Reshaping a minibinder for a DUF5666 protein

The target is a DUF5666 domain-containing protein from Gammaproteobacteria: MLKLKAAARHTLLLAGFISGAAHAKNIKWQVDIEGQPPLSGTMVMPSKMGPLTNFNLIGANAMVSFGVKGESPTEPYSAQVLYLDSKLACHRGAGDVQTDEVQLSHEHDKIMISGTIGCRKGDGEVVMHPIAGWFFK

The starting minibinder has 91 residues: MSKEMKKLLKKNKEFKKGKSKFFIDEDNINYKKASNLTKEEATFAAAIVADRAFKAIEKYEKGKISKKEKNKRIDKLRDQLTFLAKRIKKL

Computed backbone of the complex, before any changes:
């Protein structure tokens, strides 16, 4: 009994290490916000929020989330974007100016990200920064 | 959406139903209980924190909360996310 569980634990450990690295090659993302360190990773967590599907790109020190409406985006449309790290909160409407959301577009298996996002640091003024990137859906 | 992503989405929905009581209310979590989450659970929790941030932004855009209240909620959620991201990295 214990030896069978030990063998199963050994197999699970190997599968855990391999699946974390090997399968992550097909679930990759990269996001650049001007003035911030480059962000990249292999962890994407989807969630449902009413009519929106959120794609949460989880990095070591920050998270970027893209809320899209509908089943699957096929071509350029606005998305709600959120970037949070220890210092900054960036999102549509961070300032008092309403603008279009960051645009998403489909390129093969990638969702391409482009646009401008407003970022607030503490009680400071909102500064607009270019955002660009991609993730596999 | 990929098959793997659809599976994760279902797991996240079940986590939200079963574990939402680790979260005190829309803007607050129990950090003691959050420090006991597994890596998978902390990842689901981070997605919920993001959803709450989107909700706060939506409420502000609809005029239901003030700009000051929206910023206060976002800052609390940012701190929660930072905690969860560090935990996910360690695990």
């Amino acid at each position: 009994m214990l030896k069978l569980k030990a063998a199963a634990r050994h197999t699970l450990l190997l599968a855990g290490f391999i699946s974390g690295a090997a399968h992550a090659k097909n679930i990759k993302w990269q996001v650049d916000i001007e003035g911030q360190p480059p962000l990249s990773g292999t962890m994407v967590m989807p969630s449902k929020m009413g009519p929106l599907t959120n794609f949460n790109l989880i990095g070591a020190n920050a998270m970027v989330s893209f809320g899209v409406k509908g089943e699957s985006p096929t071509e350029p449309y606005s998305a709600q974007v959120l970037y949070l790290d220890s210092k900054l909160a960036c999102h549509r409407g961070a300032g008092d100016v309403q603008t279009d959301e960051v645009q998403l577009s489909h390129e093969h298996d990638k969702i391409m990200i482009s646009g401008t996002i407003g970022c607030r640091k503490g009680d400071g003024e909102v500064v607009m920064h270019p955002i660009a990137g991609w993730f596999f859906k | 959406m990929s098959k793997e992503m659809k599976k994760l989405l279902k797991k996240n929905k079940e986590f939200k139903k079963g574990k939402s009581k680790f979260f005190i209310d829309e803007d607050n979590i129990n950090y003691k209980k959050a420090s006991n989450l597994t890596k998978e659970e902390a990842t689901f929790a981070a997605a919920i924190v993001a959803d709450r941030a989107f909700k706060a932004i939506e409420k502000y855009e609809k005029g239901k909360i003030s700009k000051k209240e929206k910023n206060k909620r976002i800052d609390k959620l940012r701190d929660q996310l930072t905690f969860l991201a560090k935990r996910i990295k360690k695990l």

The site spans target strands bearing nonpolar M45, M49, M63, L82 and L84, with charged D85, D96 and R120 nearby. The binder meets it with helices 1, 3 and 4. All structures and binding outcomes here are computed predictions, not experimental measurements.

The mutant I74L+R78E+K89R is far less likely to bind than the start, by the model, and is dropped. In the original helix 4, I74 grazes the target, K89 rests on target A60, and R78 lies against target L84 and hydrogen-bonds to the target's D85 backbone. A glutamate might be repelled by that aspartate, but the mutant cannot be placed reliably, so the cause is uncertain.

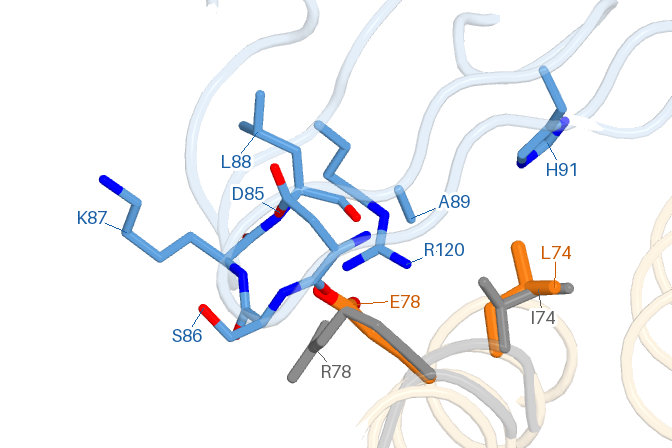
R78E and I74L, overlaid on the starting pose near target D85 and R120, with old side chains gray, new ones orange and target residues blue. Each close-up shows one of several predicted models, with close polar atoms joined by dashes; the text counts only contacts that most of the models share.

A47D, in helix 3, weakens predicted binding. The alanine sits against target M45 and N56. Aspartate hydrogen-bonds to target S47 and N56, but gives up the methionine contact, while binder D51 loses its bonds to target S47 and N54. The new hydrogen bonds seem to come at the expense of existing ones.

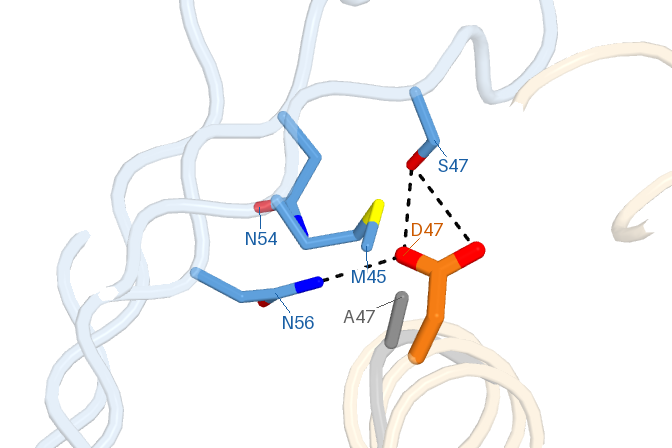
A47D among target M45, S47, N54 and N56.

F44L leaves predicted binding about the same. Either side chain reaches from helix 3 to target M45, suggesting that this contact needs no aromatic ring. The starting design remains the current lead.

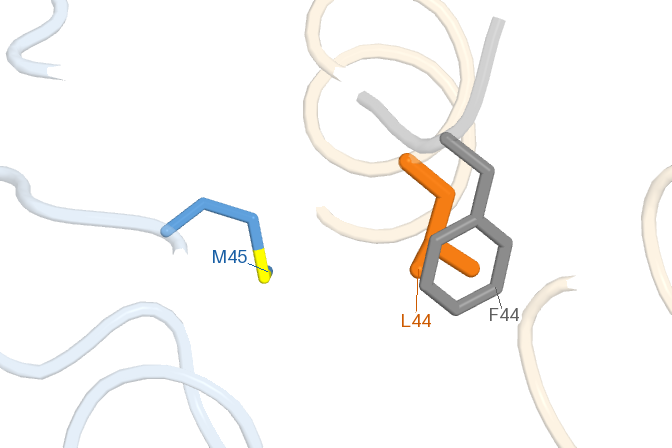
F44L beside target M45.

With K70M, the model finds binding more likely, and this mutant becomes the current lead. Methionine keeps the lysine's contact from helix 4 to target H91 and adds target G93, while binder K67 gains a hydrogen bond to the target's G95 backbone. A flexible, uncharged chain may settle more easily against this histidine and its adjoining loop.

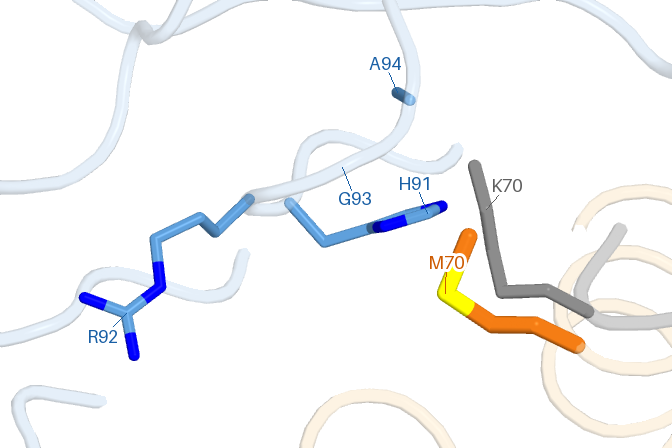
K70M near target H91 and G93.

A85L strengthens predicted binding and is carried forward too. Alanine, on helix 4, hardly reaches target G59 and A60, whereas leucine lies against target N61 and A62, probably filling unused space. Binder K89 also gains a hydrogen bond to target N61.

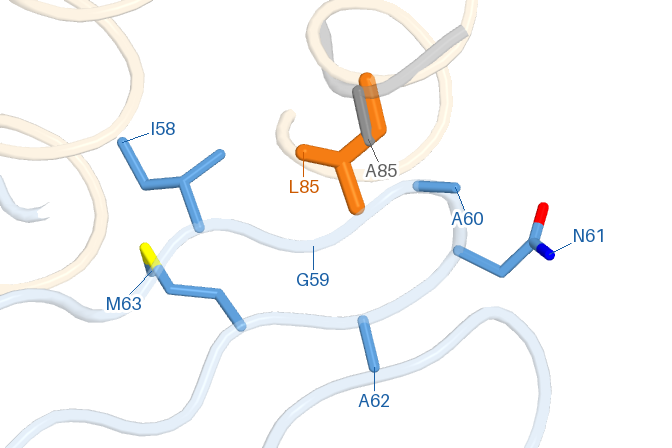
A85L along target I58 through M63.

K13G makes little difference to predicted binding and is not kept. Both residues merely brush target K48 from helix 1. Binder E14 gains contacts with target K48 and M49 as binder L8 loses target M45 and P46, changes that may offset each other.

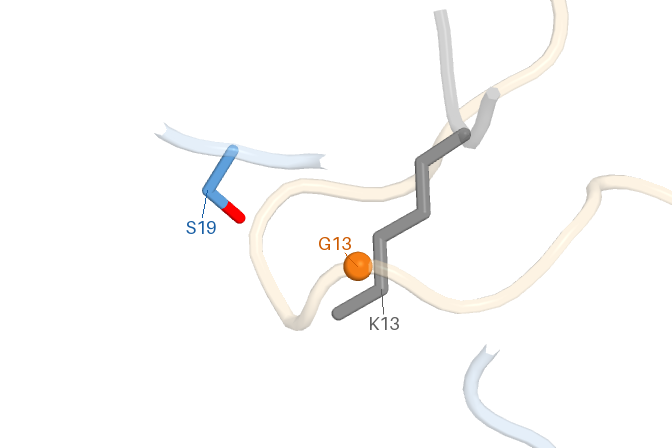
K13G with target S19, the earlier binder overlaid on the new pose.

K55F is about as likely to bind as the current lead, by the model. Lysine and phenylalanine both touch target M49 from helix 3, and the ring finds no further partner.

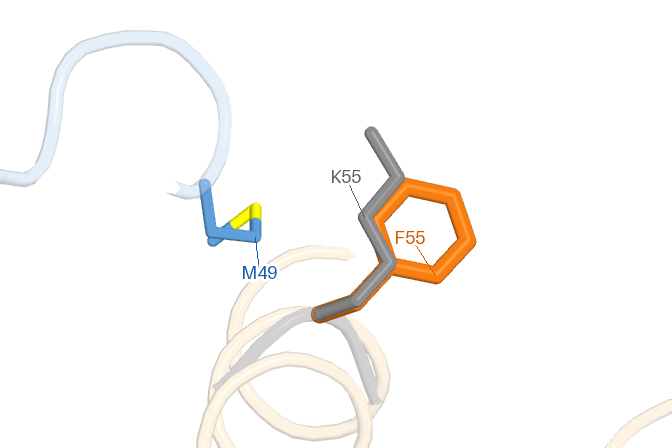
K55F beside target M49.

K55M also leaves predicted binding level, with the same contact to target M49. The lysine's hydrocarbon stem apparently supplies enough nonpolar surface, and K55 stays.

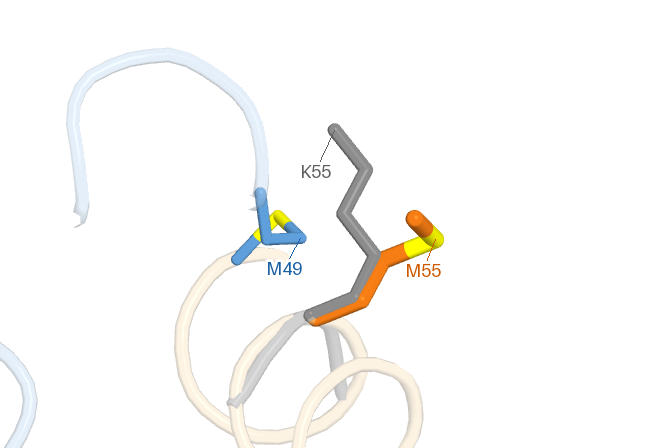
K55M beside target M49.

N12Q brings no clear change in predicted binding. The longer amide preserves the hydrogen bond from helix 1 to the target's P46 backbone and also touches target S47, to no evident benefit. The current lead stands.

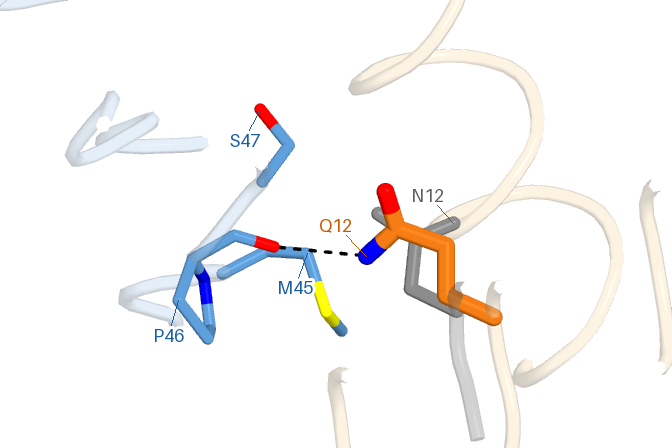
N12Q near target M45, P46 and S47.

Predicted binding is weaker for A50V+R78Q+L85K. Binder position 50 moves from target M63 to S65 and L82, glutamine loses the arginine's contacts with target S86 and K87, and lysine leaves target N61 and A62 for M63 and the L84 backbone. The whole binder shifts, perhaps because valine needs more room, but no substitution can be blamed alone.

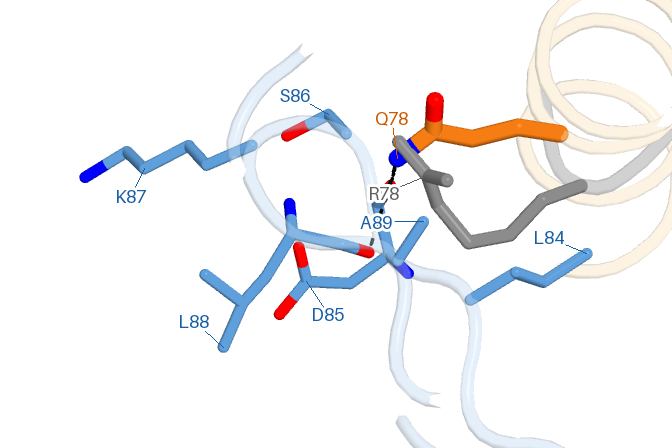
R78Q along target L84 through A89, the earlier binder overlaid on the new pose.

N12Y+A47V+R52N is more likely to bind, by the model, and all three substitutions enter the current lead. Tyrosine trades the hydrogen bond to target P46 for contact with target M45. Valine touches target M45 and N56, where the preceding lead's alanine reaches only M45. Binder position 52 has no consistent partner before or after. Fuller nonpolar cover of the methionine is a plausible explanation, consistent with the result for A47D, although the contributions are not separated.

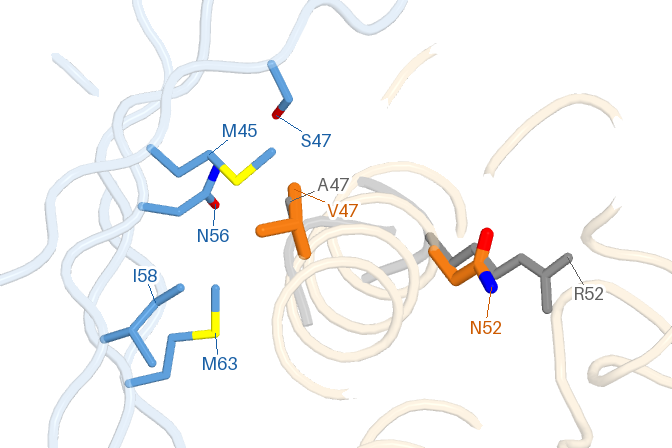
A47V and R52N, with target M45, N56 and I58.

V47T+Y60T+R78W lowers the modelled likelihood of binding. Threonine at binder position 47 keeps target M45 but loses N56, and Y60T removes a marginal contact with target G93. Tryptophan lies on target L82, L84 and A89, giving up the arginine's hold on the target's D85–K87 loop. Losing that hold, or placing a hydroxyl beside the methionine, could account for the decline.

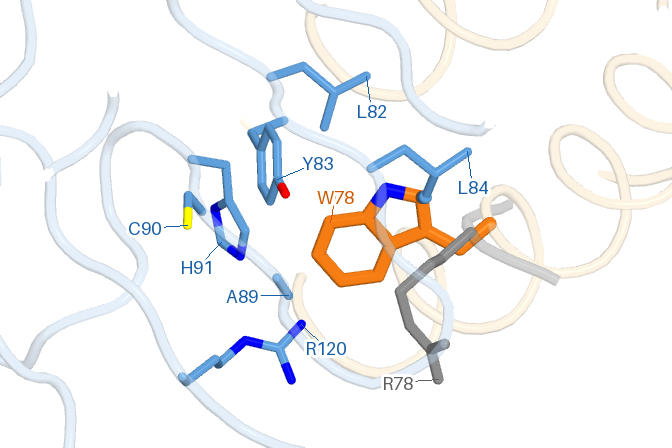
R78W near target L82, L84 and A89.

For A46T+E61K+M70Y, predicted binding is weaker. Threonine makes firmer contact with target M63, and tyrosine hydrogen-bonds to target H91 but loses G93. E61K, in helix 3, replaces a salt bridge to target R92 with a like charge, a likely cost though not one tested alone.

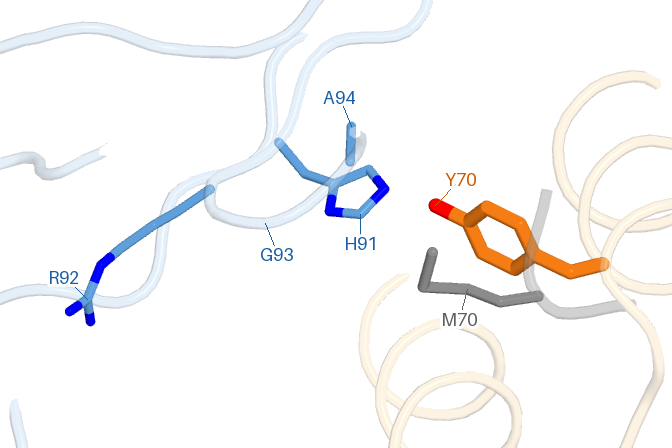
M70Y near target H91, R92 and G93.

Y12F has essentially no effect on predicted binding. Phenylalanine meets target M45 as tyrosine does, so the hydroxyl appears dispensable. The current lead keeps Y12.

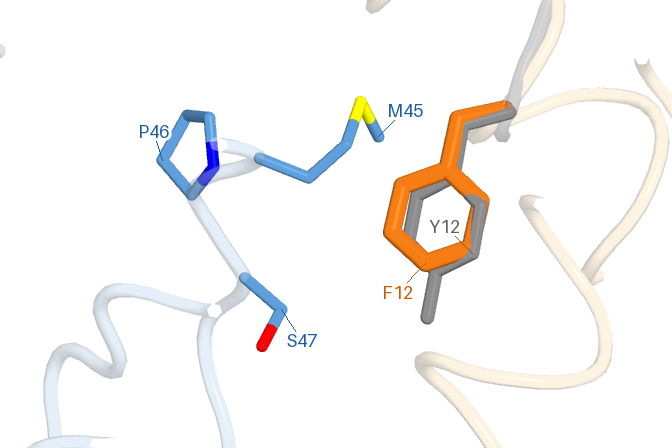
Y12F near target M45, P46 and S47.

The model rates L81A about even with the current lead. Shortening this helix 4 side chain retains target L84 but releases M63. Binder A46 now touches that methionine while binder A50 loses it, so the surrounding surface may simply readjust.

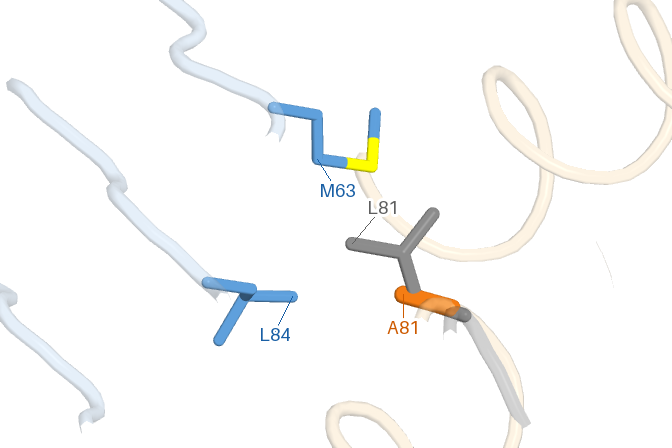
L81A beside target M63 and L84.

D51E+K67Q+L81A holds predicted binding roughly steady and is not adopted. Glutamate keeps the hydrogen bond to target S47 but not N54, and alanine again touches only target L84. Glutamine forfeits the salt bridge to target D96 but bonds to the backbone of target G93, A94 and G95, which may compensate.

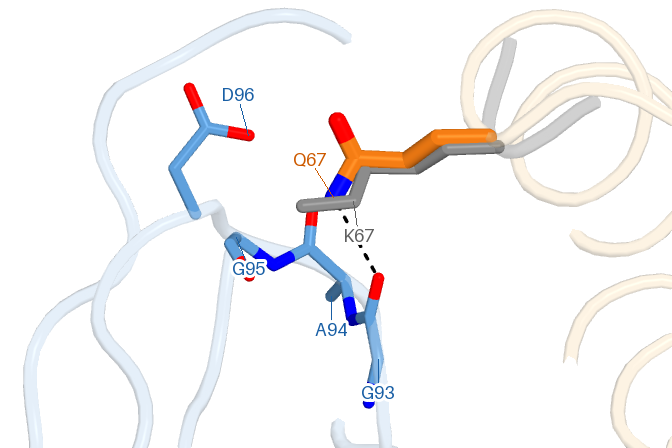
K67Q along target G93 through D96.

Y12E+K67R+K89L is less likely to bind, by the model. Glutamate leaves target M45 for S47. Arginine spreads along the target's G93–D96 loop without the lysine's salt bridge, and leucine cannot make the hydrogen bond to target N61. Any of these losses could contribute.

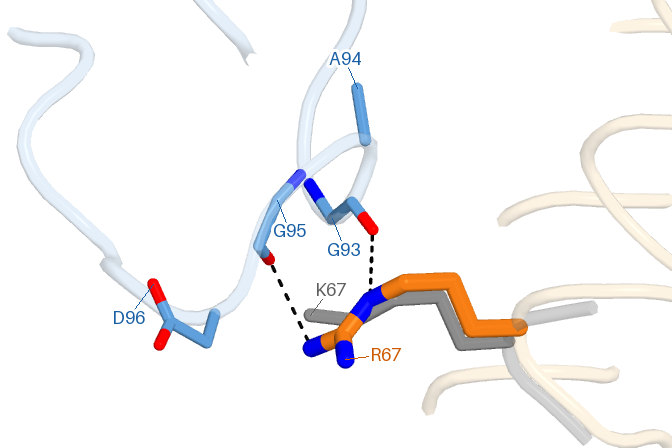
K67R along target G93 through D96.

The best design is N12Y+A47V+R52N+K70M+A85L, with a confidently modelled interface and far stronger predicted binding than the start: MSKEMKKLLKKYKEFKKGKSKFFIDEDNINYKKASNLTKEEATFAAVIVADNAFKAIEKYEKGKISKKEMNKRIDKLRDQLTFLLKRIKKL

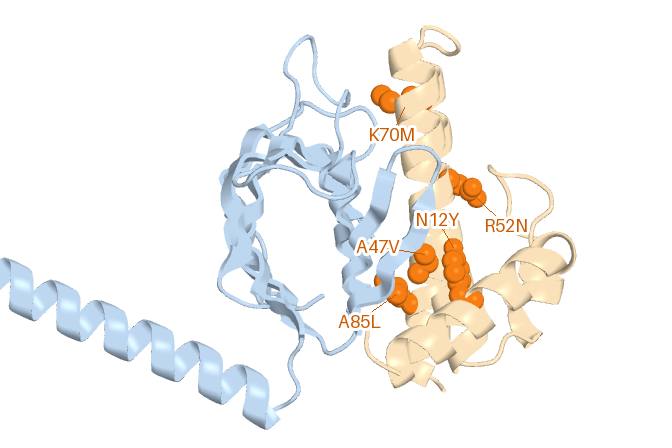
The final complex, with the target pale blue, the binder pale orange and the substituted side chains as orange spheres.

The predictions favor nonpolar cover over the target's strands. Around target M45, that means an aromatic ring at binder position 12, phenylalanine or leucine at 44, and valine at 47, although the gains at 12 and 47 are seen only together, alongside R52N. Binder F54, never varied, spans target M49, S65, Q80 and L82. The clearest individual gains come from methionine at binder position 70, against target H91 and G93, and leucine at 85, against target N61 and A62. Binder positions 13, 55 and 81 tolerate the alternatives tried.

At the target's loops, the predictions favor polar partners: binder E61 for target R92, lysine or glutamine at 67 for the backbone around target G95, binder R78 for the backbone around target S86, and binder K89 for target N61. That evidence comes from combined substitutions and is less certain. The model disfavors aspartate at binder position 47 and, more tentatively, replacing R78, reversing the charge at 61, or putting charged side chains at 12 or 85.